The target is a winged helix-turn-helix domain-containing protein from Deinococcus.

Target sequence: MSLPGGFTLQFLRREVTDPAGAALPLTPREFGLLEGFALQPERASSREELISRIWAGQPEVDSRVVDVYVGNLRRKLGEGVIVTVRGYGYRLGERGA

Starting antibody Fv, with VH and VL each numbered sequentially: VH: EVQLVESGGGLVQPGGSLRLSCAASGFTFSNAWMHWVRQSPGKGLEWVARIDPSNGDTRYADSVKGRFTISADTSKNTAYLQMNSLRAEDTAIYYCSRFDDDAIIAFAYWGQGTLVTVSS VL: DIQMTQSPILLSASVGDRVTITCRASQDVLNFVAWYQQRTNGSPRLLIYSGDELESGVPSRFSGSRSGTDFTLTISSLQPEDIADYYCQQGFFTKLTFGAGTKVEIK

All structures and changes in binding described here are computed predictions, not measurements.

## Round 1

What does p.Arg59Lys in VH CDR-H2 do to the starting design?

Result: The swap is predicted to be tolerated, leaving binding about the same. Both side chains are positive, which may explain this, but neither design has a reliable placement on the target. The starting design remains the running best.

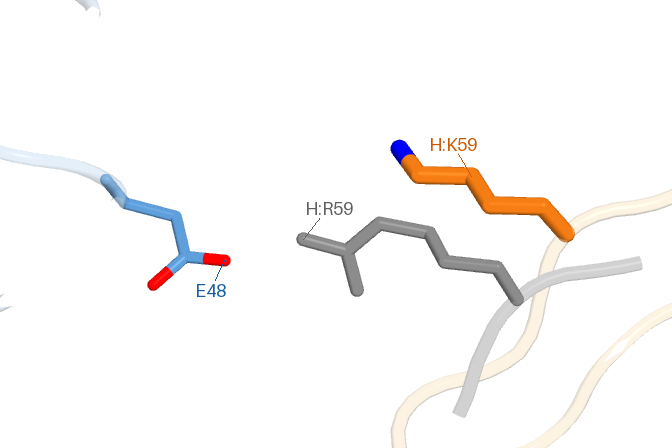
VH p.Arg59Lys with target Glu48, showing the old side chain in gray, the new one in orange and the target residue in blue. In every panel, a dashed line is a polar contact in that particular model; the text follows the consensus of the predictions, so the two can differ.

## Round 2

How does the design fare with VH p.Asn31Lys in CDR-H1 and VH p.Ile105Phe in CDR-H3?

Result: The pair is predicted to be damaging and is dropped. One swap adds positive charge and the other aromatic bulk, but without a dependable model of the complex, neither can be tied to a contact.

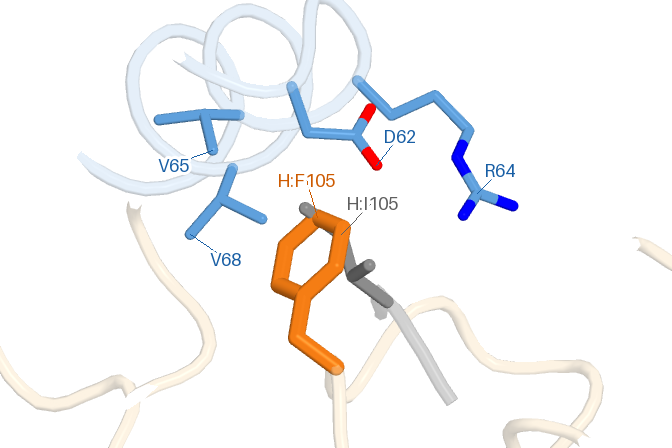
VH p.Ile105Phe with target Asp62, Arg64, Val65 and Val68.

## Round 3

What follows from p.Phe99Gln in VH CDR-H3?

Result: A damaging effect is predicted, so VH Phe99 stays. An aromatic ring gives way to a neutral, polar amide. How either version meets the target is uncertain, leaving the cause open.

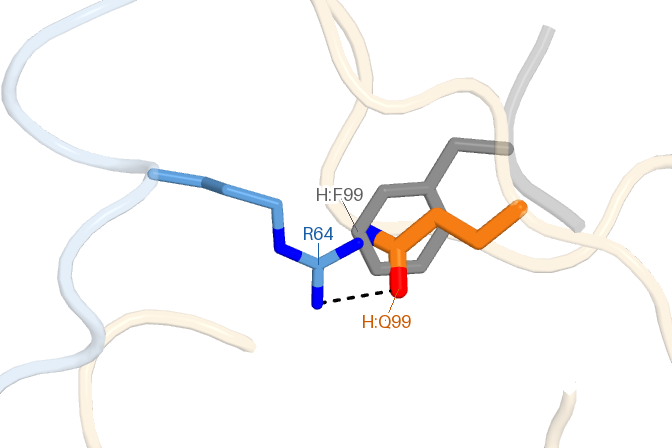
VH p.Phe99Gln with target Arg64.

## Round 4

What if VH p.Phe99Ala is combined with VL p.Phe32Tyr in CDR-L1?

Result: Together they are predicted to be damaging, and neither is kept. The VH swap removes a ring, while the VL swap adds a hydroxyl to one. There are no trustworthy contacts to show which matters.

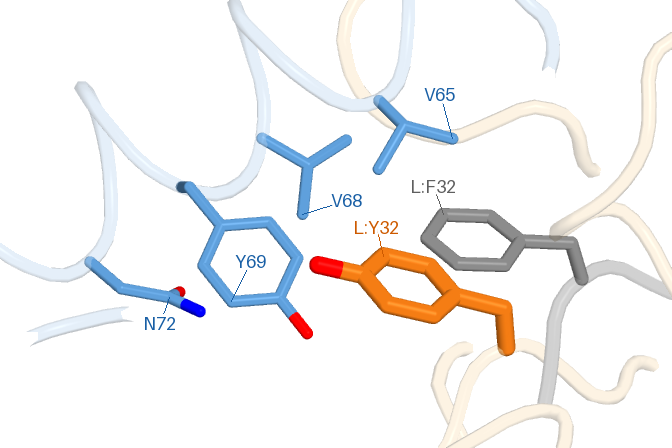
VL p.Phe32Tyr with target Val65, Val68, Tyr69 and Asn72.

## Round 5

What comes of VH p.Trp33Glu in CDR-H1 with VL p.Phe92Arg in CDR-L3?

Result: This combination is predicted to be damaging and is set aside. Trading aromatic side chains for charged ones may remove useful packing surface, though neither complex is modelled firmly enough to tell.

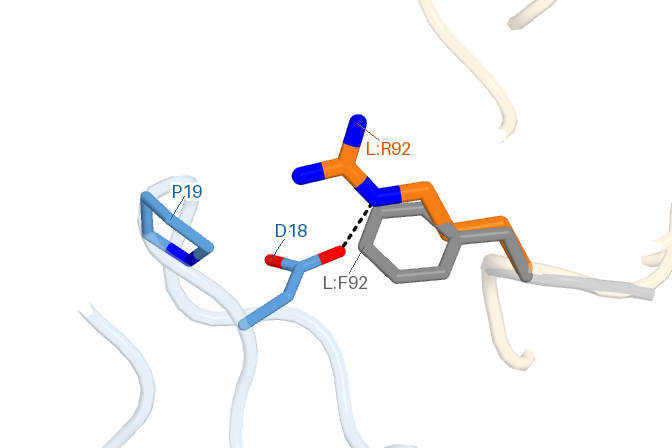
VL p.Phe92Arg with target Asp18 and Pro19, the old binder overlaid on the new pose.

## Round 6

How does VL p.Phe32Asn do on its own?

Result: It is predicted to be damaging, and VL Phe32 is retained. Asparagine is smaller and more polar, so the loss hints that the ring is useful, although no reliable contact supports that inference.

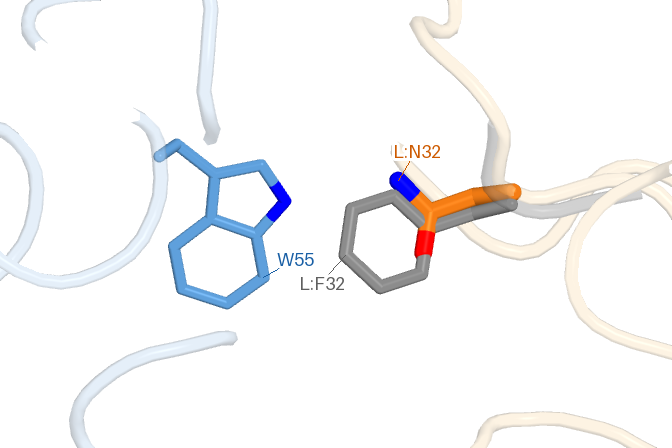
VL p.Phe32Asn with target Trp55, the old binder overlaid on the new pose.

## Round 7

What is the effect of p.Asn55Ile in VH CDR-H2?

Result: The swap is predicted to be tolerated, with no clear gain, so the running best is unchanged. The hydrophobic isoleucine makes no lasting contact with the target, which may be why replacing the polar amide matters little.

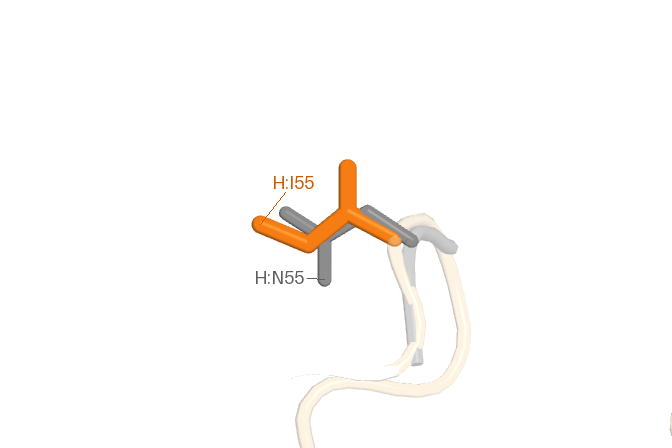
VH p.Asn55Ile, the old binder overlaid on the new pose, with no target residue near enough to draw.

## Round 8

What happens when VH p.Ile105Val joins VL p.Phe92Arg and VL p.Thr94Ser?

Result: The set is predicted to be damaging and is discarded. Valine and serine each trim a carbon, while arginine puts a charge in place of a ring. VL p.Phe92Arg also features in round 5, but it is never tested alone, and the uncertain structures cannot settle its part.

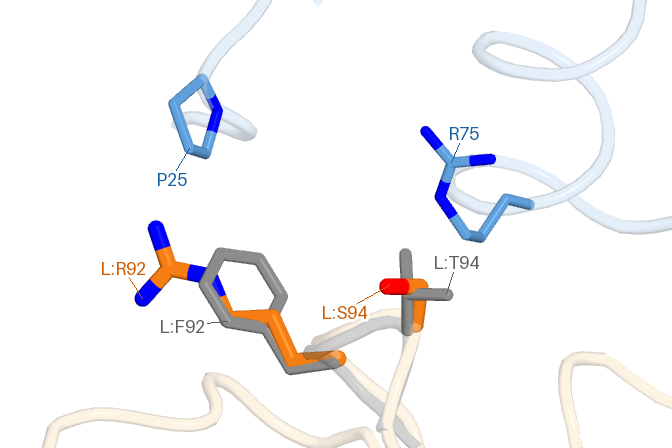
VL p.Phe92Arg and p.Thr94Ser with target Pro25 and Arg75, the old binder overlaid on the new pose.

## Round 9

What does p.Thr94Val in VL CDR-L3 bring?

Result: The swap is predicted to be advantageous and gives a new running best. Unlike the starting design, this variant settles into a well-defined position. VL Val94 makes a backbone-to-backbone hydrogen bond with target Glu60 and rests against Glu60 and Asp62 in a target loop.

Valine keeps threonine's branched shape but has a methyl in place of the hydroxyl. Since the hydrogen bond uses the main chain, the side chain presumably helps through packing or loop shape.

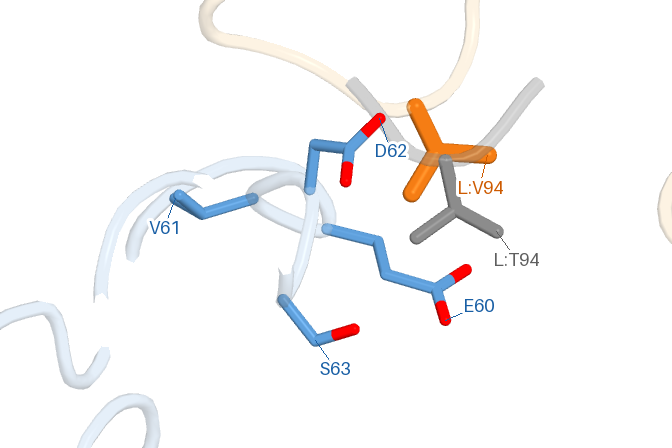
VL p.Thr94Val with target Glu60, Val61, Asp62 and Ser63.

## Round 10

How does this design respond to VH p.Ile105Asp, VL p.Gln27Gly and VL p.Gly91Asp?

Result: The swaps are predicted to be severely damaging, and none is kept. In the running best, VH Ile105 lies against target Arg64, Val65 and Val68 on a helix. VL Gln27 in CDR-L1 only grazes target Pro59, and VL Gly91 in CDR-L3 brushes target Asp62 and Val65.

The variant loses its defined placement. Carboxylates would plausibly sit poorly beside the target's valines and acidic Asp62, but no single swap can be blamed.

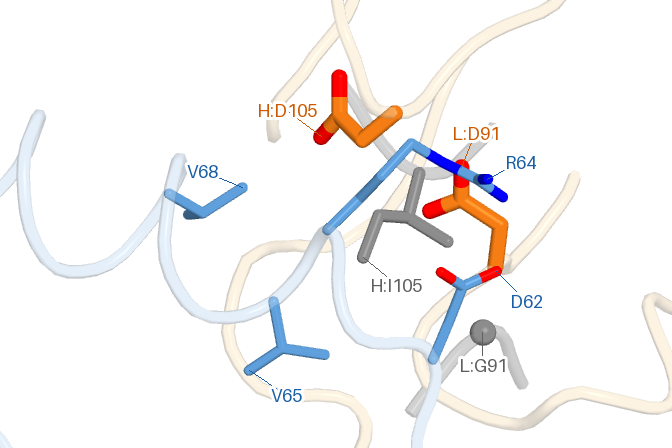
VH p.Ile105Asp and VL p.Gly91Asp with target Asp62, Arg64, Val65 and Val68.

## Round 11

What changes with p.Leu30Glu in VL CDR-L1?

Result: This swap is predicted to be strongly advantageous, and it enters the running best. The leucine simply leans on target Tyr69. The glutamate forms a salt bridge with target Arg29 and hydrogen bonds to target Trp55 and Tyr69.

Aromatic residues offer more than hydrophobic surface: tryptophan's ring NH and tyrosine's hydroxyl both donate hydrogen bonds. A carboxylate can accept these while pairing with arginine, which likely explains the large gain.

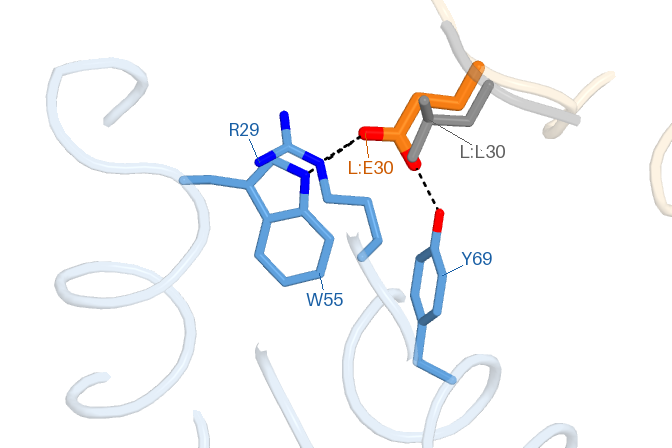
VL p.Leu30Glu with target Arg29, Trp55 and Tyr69.

## Round 12

Where do VH p.Ile105Tyr, VL p.Gly91Phe and VL p.Phe92Ser take the design?

Result: A heavily damaging effect is predicted, and the running best stands. Beforehand, VL Phe92 nestles against target Trp55, Val61 and Val65, with a main-chain hydrogen bond to target Asp62. VH Ile105 covers the target helix, and VL Gly91 lightly touches target Asp62 and Val65.

Afterwards the binder cannot be placed reliably. The new rings may crowd the helix while serine gives up hydrophobic packing, but these effects are not separated.

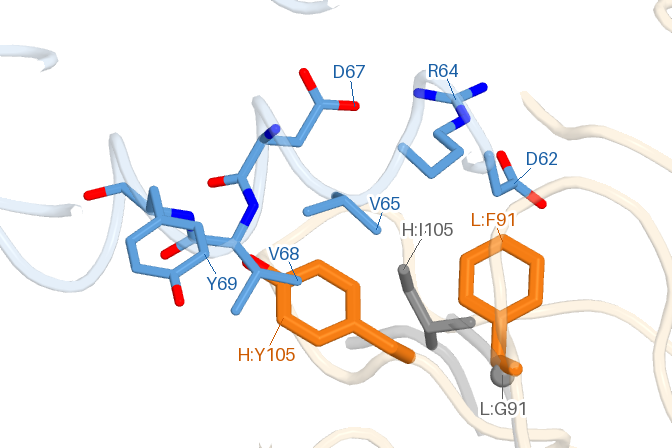
VH p.Ile105Tyr and VL p.Gly91Phe with target Asp62, Arg64, Val65, Asp67, Val68 and Tyr69, the variant overlaid on the earlier design's pose.

## Round 13

What do VH p.Phe99Glu, VH p.Ile105Leu and VL p.Gly91Val do together?

Result: They are predicted to be advantageous, and all three are carried forward. VH Phe99 has no persistent target contact, whereas VH Glu99 forms a salt bridge with target Arg64. VH Leu105 preserves the packing against target Arg64, Val65 and Val68. VL Val91 has no regular contact, giving up glycine's faint touch on target Asp62 and Val65.

The salt bridge is a plausible source of the gain, and the neutral glutamine and alanine tried earlier at VH 99 could not form it. Those rounds use a different background, however, and no variant isolates the glutamate.

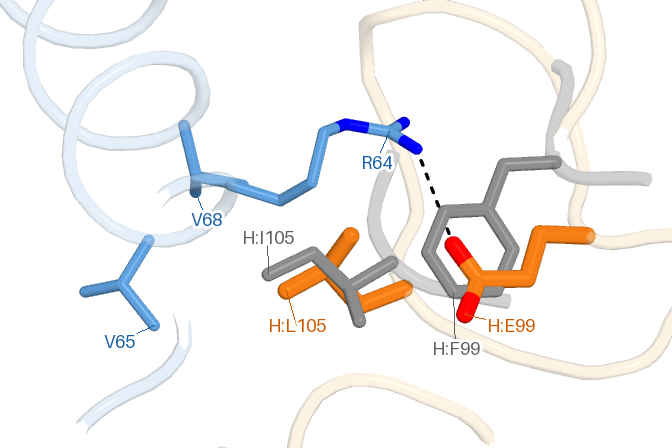
VH p.Ile105Leu and p.Phe99Glu with target Arg64, Val65 and Val68.

## Round 14

How about VH p.Phe29Ile in CDR-H1 alongside VL p.Val94Lys?

Result: Predicted to be advantageous, the pair joins the running best. Neither residue at VH 29 engages the target steadily. VL Lys94 keeps the backbone hydrogen bond with target Glu60, adds a hydrogen bond to the backbone of target Pro59, and shifts its packing from target Asp62 to Glu60. Elsewhere, VH Arg59 gains a salt bridge with target Asp62.

A long, positive side chain seems well suited to this acidic loop, although an indirect contribution from VH Ile29 cannot be excluded.

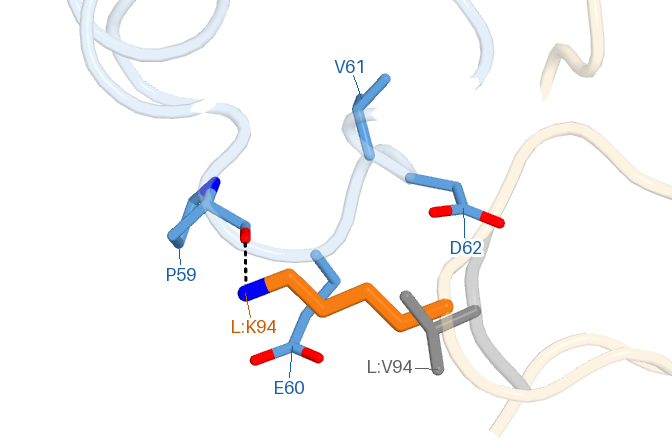
VL p.Val94Lys with target Pro59, Glu60, Val61 and Asp62.

## Round 15

What is the outcome of VH p.Ala103His, VL p.Phe93Ser and VL p.Lys94Val?

Result: The trio is predicted to be damaging and is not adopted. In CDR-H3, VH Ala103 skims target Asp67 and Val68, while histidine holds no stable contact. In CDR-L3, VL Phe93 presses against target Glu60 and Val61, which serine hardly reaches. Valine at VL 94 keeps the backbone bond with target Glu60 but loses the bond to Pro59.

The salt bridge from VH Arg59 to target Asp62 also disappears. It comes and goes with VL Lys94, suggesting a link, though other swaps are present both times.

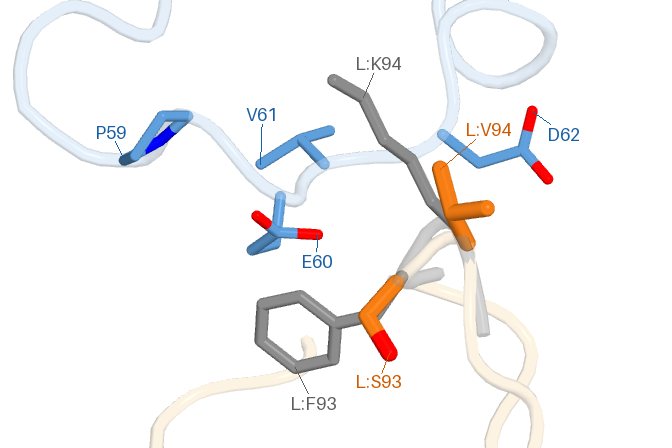
VL p.Lys94Val and p.Phe93Ser with target Pro59, Glu60, Val61 and Asp62.

## Round 16

What if VL takes p.Glu30Trp, p.Phe92Ile and p.Lys94Arg at once?

Result: The change is predicted to be severely damaging, so the running best is retained. The variant has no dependable position on the target. Tryptophan cannot replace the salt bridge from VL Glu30 to target Arg29, and isoleucine may fit target Val61 and Val65 less well than the ring of VL Phe92. Arginine keeps the charge of VL Lys94 near target Glu60 but alters its shape. Given round 11, losing the glutamate is a likely contributor.

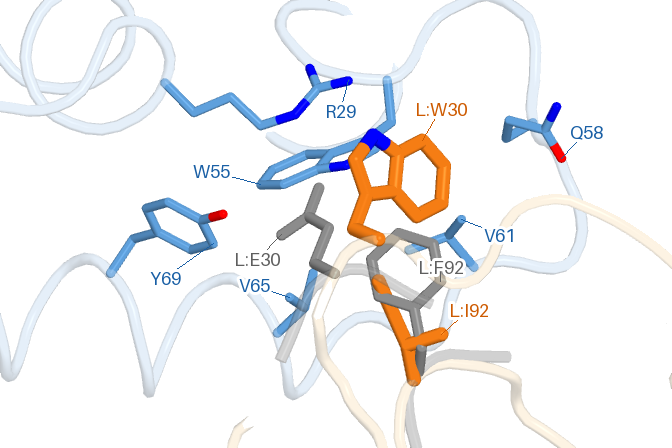
VL p.Phe92Ile and p.Glu30Trp with target Arg29, Trp55, Gln58, Val61, Val65 and Tyr69.

## Round 17

How do VH p.Leu105Phe and VL p.Phe93Glu fare?

Result: These swaps are predicted to be damaging, and both are dropped. VH Phe105 keeps leucine's contacts with target Arg64, Val65 and Val68 and also reaches Asp62. Its neighbour VH Ile104 gains packing against target Arg64, Asp67 and Val68. Meanwhile, VL Glu93 loses phenylalanine's contact with target Val61 and remains against target Glu60.

Repulsion between the glutamates and the lost hydrophobic contact may outweigh the added packing, though neither swap is tested alone. More contact need not mean better predicted binding.

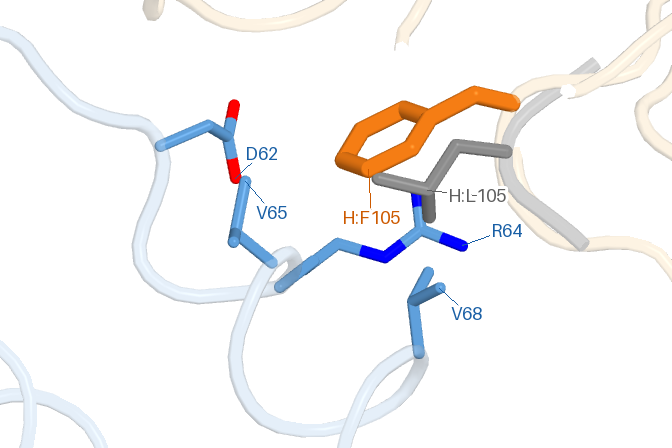
VH p.Leu105Phe with target Asp62, Arg64, Val65 and Val68.

## The final design

The best design overall comes from round 14 and is predicted to bind far better than the start. It carries p.Phe29Ile, p.Phe99Glu and p.Ile105Leu in VH, and p.Leu30Glu, p.Gly91Val and p.Thr94Lys in VL.

Final sequence: VH: EVQLVESGGGLVQPGGSLRLSCAASGFTISNAWMHWVRQSPGKGLEWVARIDPSNGDTRYADSVKGRFTISADTSKNTAYLQMNSLRAEDTAIYYCSREDDDAILAFAYWGQGTLVTVSS VL: DIQMTQSPILLSASVGDRVTITCRASQDVENFVAWYQQRTNGSPRLLIYSGDELESGVPSRFSGSRSGTDFTLTISSLQPEDIADYYCQQVFFKKLTFGAGTKVEIK

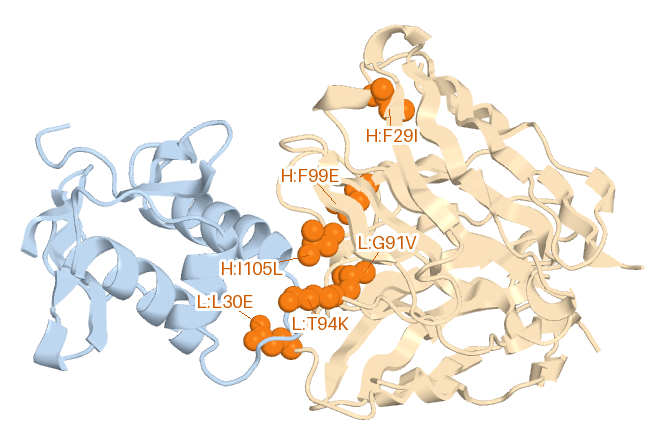
The final complex, with the target in pale blue, the binder in pale orange and side chains that differ from the start as orange spheres.

## What this target wants

The predictions favor matched charges around a hydrophobic patch. The clearest preference is glutamate at VL 30, facing target Arg29, Trp55 and Tyr69. Glutamate at VH 99 pairs with target Arg64, against which VH Trp33 also rests. The target's acidic loop takes positive partners: VH Arg50 and Arg59 for Asp62, and VL Lys94 beside Pro59 and Glu60. Support for VH Glu99 and VL Lys94 comes only from combined swaps.

For the patch, the models favor leucine or isoleucine at VH 105, over target Val65 and Val68, and phenylalanines at VL 32, 92 and 93, which together cover target Val61, Val65, Val68 and Tyr69. They also favor keeping the backbone hydrogen bonds from VL 92 and 94 to target Asp62 and Glu60, respectively.

Mostly on the evidence of grouped swaps, the predictions argue against replacing those phenylalanines with polar or charged residues, putting aspartate or an aromatic ring at VH 105 or VL 91, and giving up the carboxylate at VL 30.